Designing a nanobody against the Acetobacter CI repressor

The surface of the CI repressor from Acetobacter mixes greasy side chains with charged ones. A binder has to shield the former from water without burying the latter unpartnered, and do so with loops that are often flexible.

The target sequence is: MKTVHEIIAEMGGTRKAARLLSLPPSTVQSWKAKGRIPAERVLEIEAASGIDRACLRPDLFGDEQKVNEGIAA

The starting binder, a 125-residue nanobody, is: QVQLVETGGGLVQAGGSLRLSCAASGRTDNIKVMAWFRQAPGTEREFVALITLLGKAKYADSVKGRFVISRDNDKNMAYLQMNSLKSEDTAIYYCGALTGPYYSLRGLGSSITYWGQGTQVTVSS

The two are predicted to dock like this:
């Protein structure tokens, strides 16, 4: 599983992640300090980055990853 | 606030290729996901592909391995390279842009914030 530091690094670092999410860098830095992505930000981060929600918070979205990936319109 | 314009549609023979482009203009800074949908006569609009700001792509099963979505964030462009075209790919193709999250791929169309006017792709046998 990816740590918060690894997730933010994959997004290009704290400042770039904050810019992609339209948030202050201090907010993103607080996630790194706490070691956890807030539940209410998970889907927004997935939409911006493509990092699956189950990777961001496996405790919240473990089994739902398959539903998100498997849909044909 | 955002306008999307599709280009590149046309008539092509089965087995052929086309490349669609979608240009976004206006307040584009909040766009997270760009996507392609298509609609054939008598059917509902269906998901084809999406791509995130960081370049991660997802595809409908019906187009996997044949279509490639890409984007150029500096130019606010999305592209759909369509290869090995079949008659069942005939449809109006729509570009969509999403500024917020989506709950599922099944519901993605309802979450799209802005739509283009569409471009016709016709695949002759």
């Amino acid at each position: 599983m990816k740590t918060v530091h690894e997730i933010i690094a994959e997004m290009g670092g704290t400042r770039k992640a904050a810019r992609l999410l339209s948030l202050p860098p201090s907010t993103v830095q607080s996630w790194k300090a706490k070691g956890r992505i807030p539940a209410e930000r998970v889907l927004e981060i997935e939409a911006a980055s493509g990092i699956d929600r189950a990777c961001l918070r496996p405790d919240l979205f473990g089994d739902e990853q398959k539903v998100n990936e498997g849909i044909a319109a | 606030q955002v306008q999307l314009v599709e280009t590149g549609g046309g008539l092509v023979q089965a087995g052929g290729s086309l490349r669609l482009s979608c240009a976004a203009s206006g307040r584009t800074d909040n766009i997270k996901v760009m996507a392609w949908f298509r609609q054939a006569p008598g059917t509902e609009r269906e998901f084809v592909a999406l791509i995130t700001l960081l370049g991660k792509a997802k595809y409908a099963d019906s187009v996997k391995g044949r279509f490639v979505i890409s984007r150029d964030n500096d130019k606010n462009m999305a592209y759909l390279q369509m290869n090995s075209l079949k008659s069942e790919d005939t449809a109006i193709y729509y570009c969509g842009a999403l500024t917020g999250p989506y709950y599922s791929l099944r519901g993605l169309g309802s979450s799209i914030t802005y739509w283009g006017q569409g471009t016709q792709v016709t695949v002759s046998s």

Residues are numbered sequentially along each chain, not by an antibody scheme, and the CDRs are the nanobody's binding loops. All structures and binding changes here are a computational model's predictions, not observations. Each variant is built on the reference, the best design so far, and compared with it. The first reference is the starting binder, which the model cannot place on the target with confidence.

1. Problem: Does K to S at position 32, in CDR1, weaken or strengthen association with the target? Solution: It is predicted to weaken it. A long, positive side chain gives way to a short, neutral one. Neither design has a dependable pose, so no contact can be blamed. K32 stays.

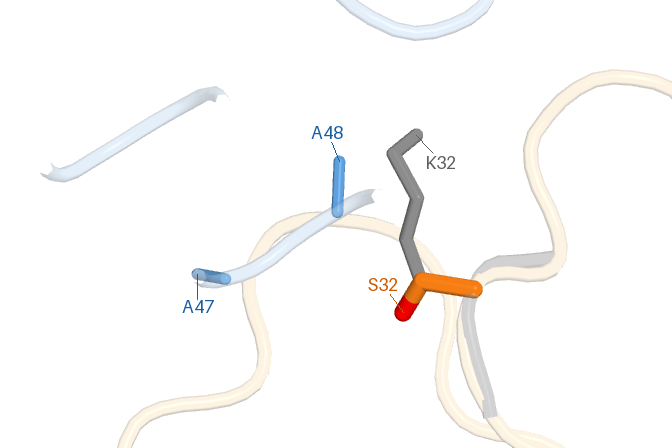
K to S at 32 near target A47 and A48, with the old binder laid onto the new pose; old side chains are gray, new ones orange and target residues blue. These views use one predicted model apiece and draw its polar contacts as dashes; the description keeps to bonds found in a majority of the models.

2. Problem: Would a variant with K to L at position 32 and L to R at position 54 bind more weakly than the reference, or more strongly? Solution: More weakly, the model predicts. CDR1 loses a positive charge and CDR2 gains one in place of a hydrophobic group. The pose remains uncertain, and both substitutions are dropped.

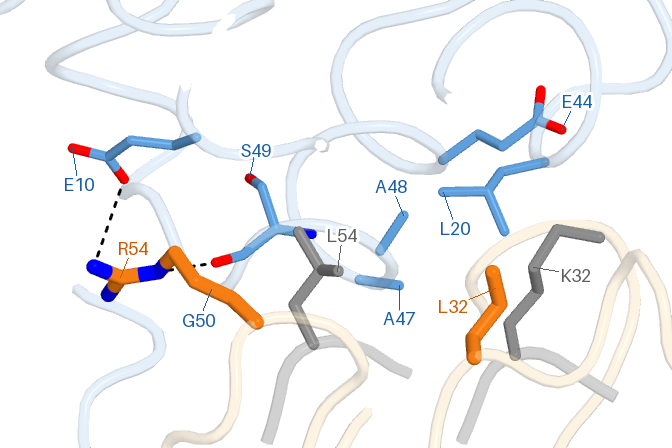
K to L at 32 and L to R at 54, with target residues including L20, E44 and A48.

3. Problem: Do L to S at position 54 and L to D at position 105 together raise binding? Solution: They don't; predicted binding falls. CDR2 and CDR3 each trade a leucine for a polar residue. That may leave less greasy surface to bury, though no reliable structure confirms it. Both leucines stay.

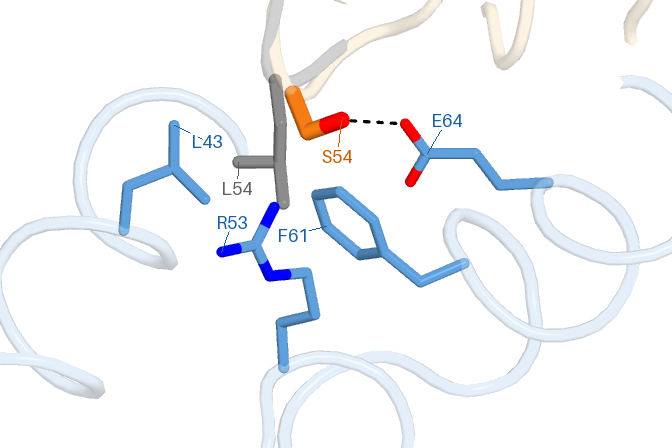
L to S at 54 near target L43, R53, F61 and E64, with the old binder laid onto the new pose.

4. Problem: What would you expect from P to F at position 101 with L to Q at position 105, both in CDR3? Solution: Expect weaker binding. Removing proline frees the backbone, and glutamine is more polar than leucine, but with no settled pose their effects cannot be traced. Neither is kept.

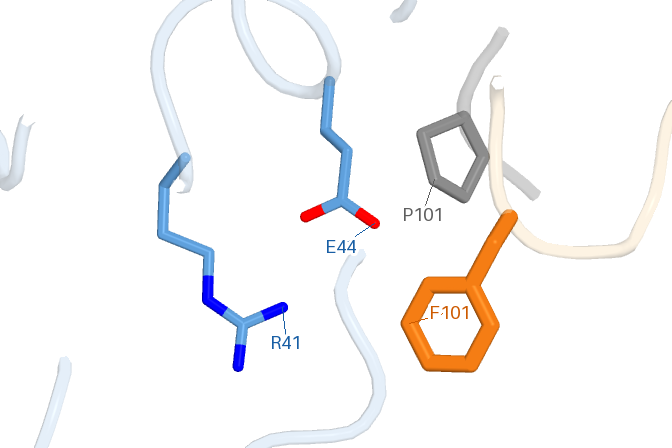
P to F at 101 near target R41 and E44, with the old binder laid onto the new pose.

5. Problem: Does V to W at position 33, in CDR1, weaken or strengthen association? Solution: It weakens it, in the model. Tryptophan offers more hydrophobic surface but needs much more room. Whether crowding is at fault is unclear, since placement is still unreliable. V33 stays.

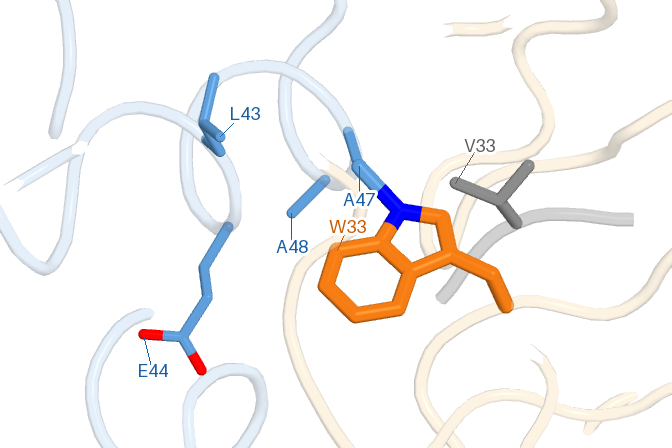
V to W at 33, with target L43, E44, A47 and A48.

6. Problem: Would S to T at position 104 with L to S at position 105 bind more weakly or more strongly? Solution: More weakly, by prediction, and the pair is discarded. The pose is again unresolved. Each polar replacement of binder L105 has now fared worse, though always alongside another substitution.

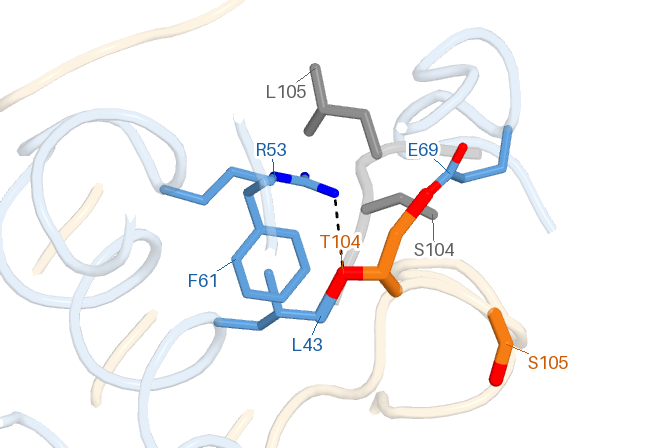
S to T at 104 and L to S at 105 near target L43, R53, F61 and E69, with the old binder laid onto the new pose.

7. Problem: Does L to M at position 105 raise binding? Solution: It doesn't; predicted binding is flat. Methionine is hydrophobic and near leucine in size, which may be why it is tolerated, but it brings no trustworthy pose. The reference is unchanged.

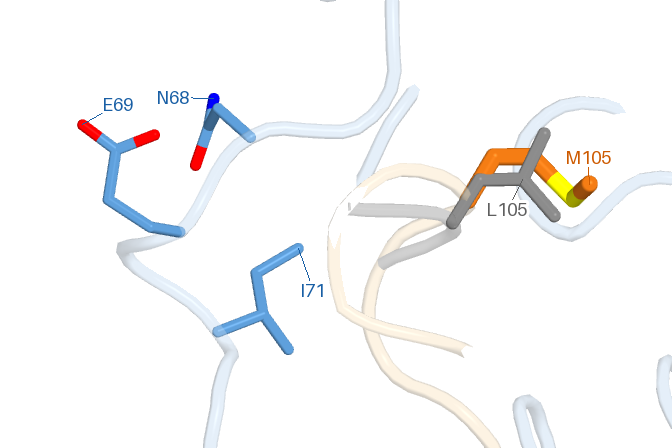
L to M at 105, with target N68, E69 and I71.

8. Problem: What would you expect from P to L at position 101 with Y to I at position 102? Solution: Expect weaker binding. CDR3 exchanges a rigid proline and an aromatic ring for branched hydrophobic groups. There are no dependable contacts to explain the decline, and neither substitution is kept.

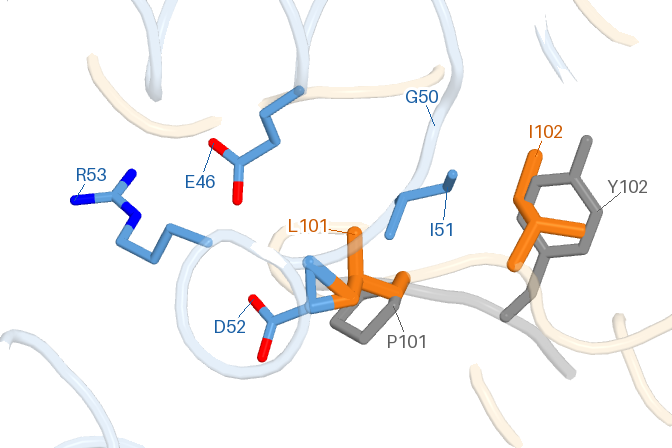
P to L at 101 and Y to I at 102 near target E46, D52 and R53, with the old binder laid onto the new pose.

9. Problem: Do T to V at position 99 and G to R at position 107, both in CDR3, weaken or strengthen association? Solution: They are predicted to strengthen it greatly, and this variant becomes the reference. The binder now has a well-defined pose, yet V99 makes no lasting target contact and R107 only grazes target A72. The gain may come from shaping the loop, since valine is more hydrophobic than threonine and arginine restricts the backbone more than glycine. Neither can be credited alone.

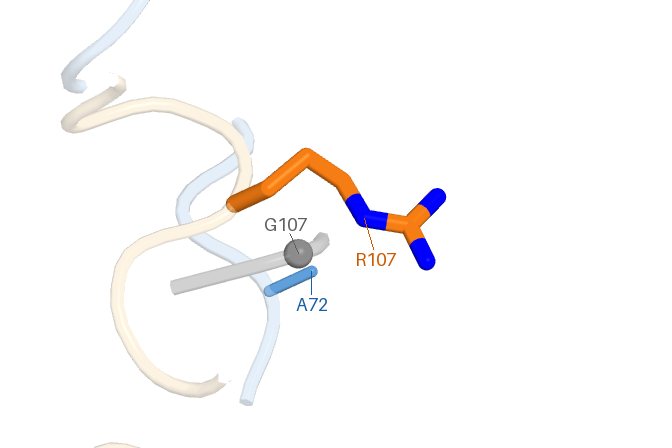
G to R at 107, with target A72.

10. Problem: Would Y to H at position 103 with G to L at position 109 bind more weakly or more strongly? Solution: Much more weakly, the model predicts. In the reference, binder Y103 rests against target L43, E44 and A47, and binder G109 makes a backbone hydrogen bond with target A72. The variant loses its defined pose. Histidine may cover too little of the patch, or leucine may distort the loop. Both are rejected.

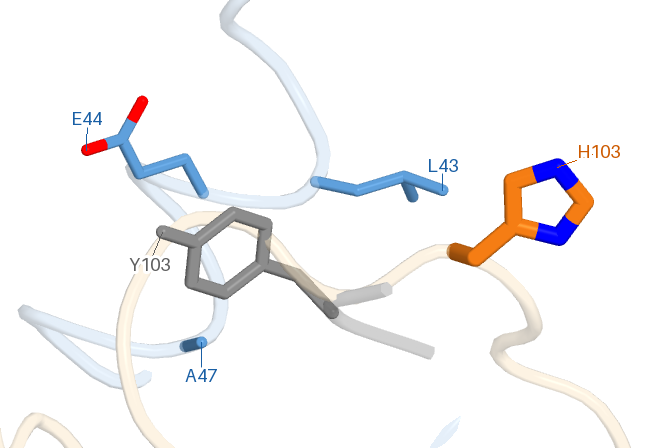
Y to H at 103 near target L43, E44 and A47, with the variant laid onto the earlier pose.

11. Problem: Do S to T at position 104 and G to S at position 109 raise binding? Solution: They don't; predicted binding drops sharply, and neither is kept. Binder S104 had only brushed target R53, while G109 bonded to the backbone of target A72. Now the pose is uncertain. Position 109 may need glycine's flexibility, but threonine's extra branch could also be responsible.

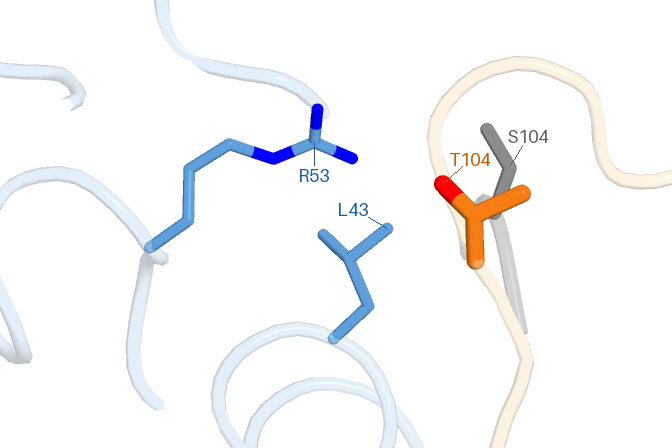
S to T at 104 near target L43 and R53, with the variant laid onto the earlier pose.

12. Problem: What would you expect from Y to S at position 103 with G to R at position 109? Solution: Expect far weaker binding, with no reliable pose. Serine is too small to span target L43, E44 and A47 as tyrosine does, and arginine adds bulk where the binder meets the backbone of target A72. Either could explain the loss, and the reference stands.

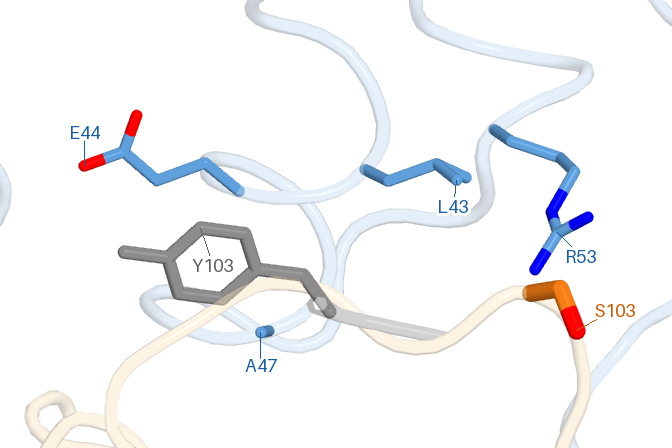
Y to S at 103 near target L43, E44, A47 and R53, with the variant laid onto the earlier pose.

13. Problem: Does L to S at position 54, on its own, weaken or strengthen association? Solution: It weakens it severely in the model. Binder L54 lies against target M11 and S49 and shares a backbone hydrogen bond with target A48. Serine could make that same bond, yet the pose becomes uncertain, which suggests that leucine's hydrophobic packing holds CDR2 in place. L54 stays.

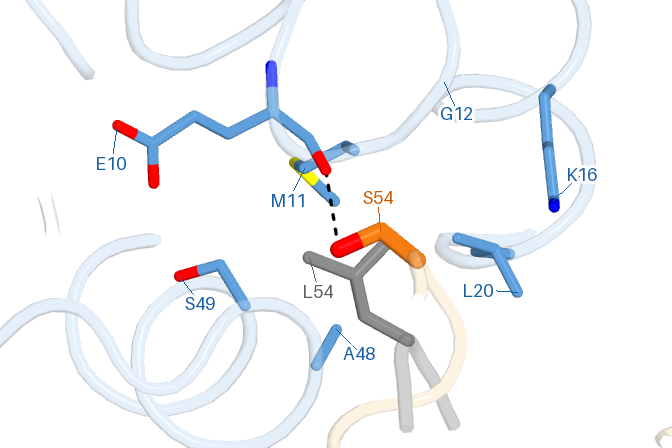
L to S at 54, with target residues including M11, L20, A48 and S49.

14. Problem: Would L to I at position 105 bind more weakly or more strongly? Solution: More strongly, by prediction, so I105 joins the reference. Leucine touched target E46, A47 and V67. Isoleucine keeps E46 and A47 but leaves V67, as does binder R106. These contacts do not explain the gain; perhaps branching nearer the backbone steadies the loop or fits the helix better.

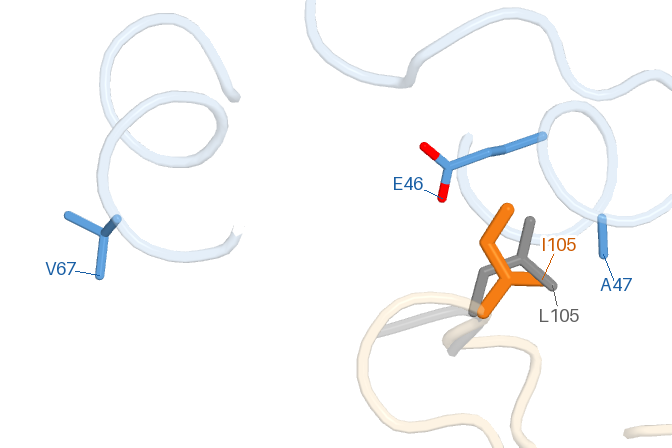
L to I at 105, with target E46, A47 and V67.

15. Problem: Does S to N at position 104 raise binding? Solution: It does, in the model, and N104 is carried forward. Serine made only glancing contact with target R53, whereas asparagine forms a hydrogen bond with it. The longer side chain ends in an amide whose oxygen suits arginine's hydrogen-bond donors, a likely source of the gain.

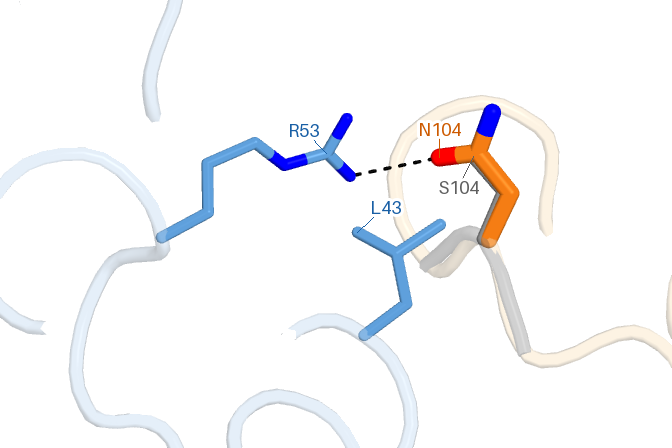
S to N at 104, with target L43 and R53.

16. Problem: What would you expect from L to H at position 53, in CDR2? Solution: Expect much weaker binding. Binder L53 nestles against target L20 and A48 and hydrogen-bonds to A48, backbone to backbone. With histidine, the binder can no longer be placed reliably. A flat, polar ring probably fits this greasy spot poorly, and L53 stays.

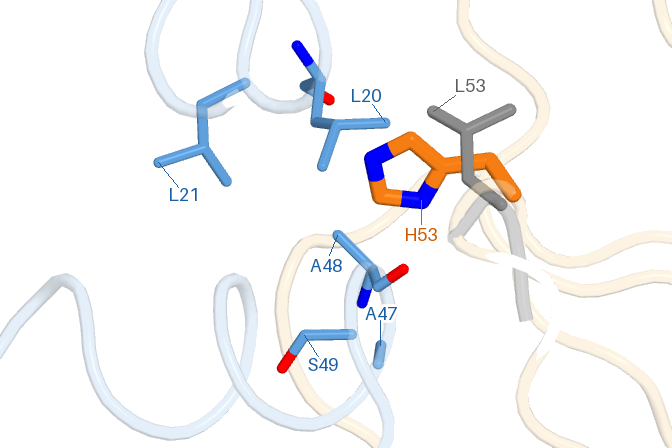
L to H at 53 near target L20, L21 and A48, with the variant laid onto the earlier pose.

17. Problem: Does Y to R at position 103 weaken or strengthen association? Solution: It is predicted to weaken it greatly. Tyrosine's packing against target L43, E44 and A47 gives way to a backbone hydrogen bond to target R53. Binder K32 loses its packing on target E44, and binder V33 and T52 leave target A47. In exchange, binder F47 meets target A72, binder P101 meets target L43, and binder K58 forms a salt bridge with target D52. These evidently do not compensate, suggesting that the ring seats the binder on the helix. Y103 stays.

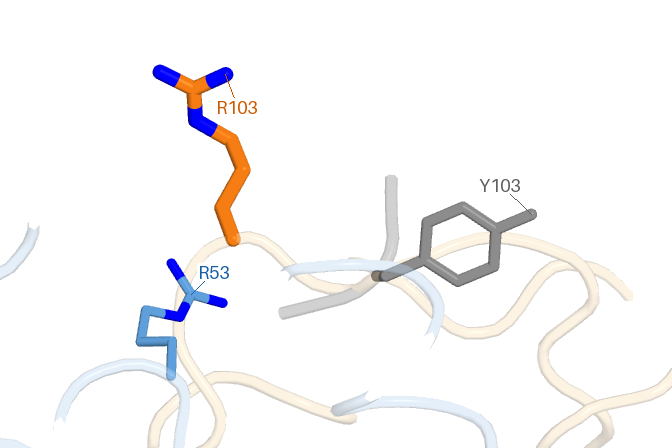
Y to R at 103 near target R53, with the old binder laid onto the new pose.

18. Problem: Would R to N at position 107 bind more weakly or more strongly? Solution: Probably neither; the two are predicted to be roughly equal. Both side chains just skim target A72, and binder K58 loses contact with target I71 at no evident cost. The positive charge at 107 therefore seems dispensable. The reference keeps R107.

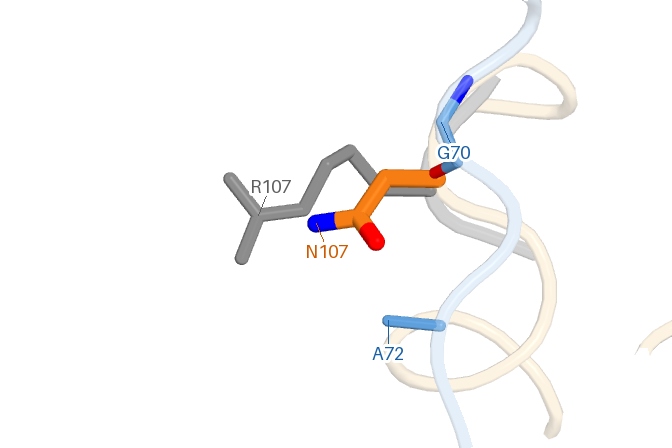
R to N at 107, with target G70 and A72.

The best design is variant 15, which carries T to V at 99, S to N at 104, L to I at 105 and G to R at 107. It has a confidently modelled interface and is predicted to bind far better than the start.

Its sequence is: QVQLVETGGGLVQAGGSLRLSCAASGRTDNIKVMAWFRQAPGTEREFVALITLLGKAKYADSVKGRFVISRDNDKNMAYLQMNSLKSEDTAIYYCGALVGPYYNIRRLGSSITYWGQGTQVTVSS

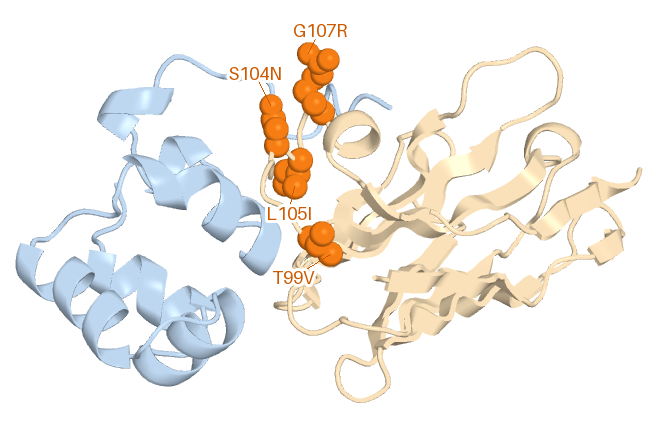
The final complex, with the target pale blue, the binder pale orange and side chains that differ from the start as orange spheres.

The predictions favor hydrophobic cover for the target helix running from L43 to S49 and for nearby M11 and L20. Leucines at binder positions 53 and 54 provide this while their backbones bond to target A48. Binder Y103 lays its ring across target L43, E44 and A47, and isoleucine does better than leucine at 105.

The target's charges call for matching partners. Asparagine is favored over serine at binder 104, facing target R53. The modelled complex also has salt bridges from binder K32 to target E44 and from binder R106 to target D52 and E64, although R106 sits close to the like charge of target R53.

The target's tail, I71 to A73, lies against hydrophobic binder residues including F37, F47 and L50, and makes backbone hydrogen bonds with binder 106, 108 and 109. The predictions favor keeping V99 with R107 or N107, possibly for loop shape. They argue against polar or charged replacements at binder 53, 54 and 103 and, less certainly because it never changed alone, against replacing G109.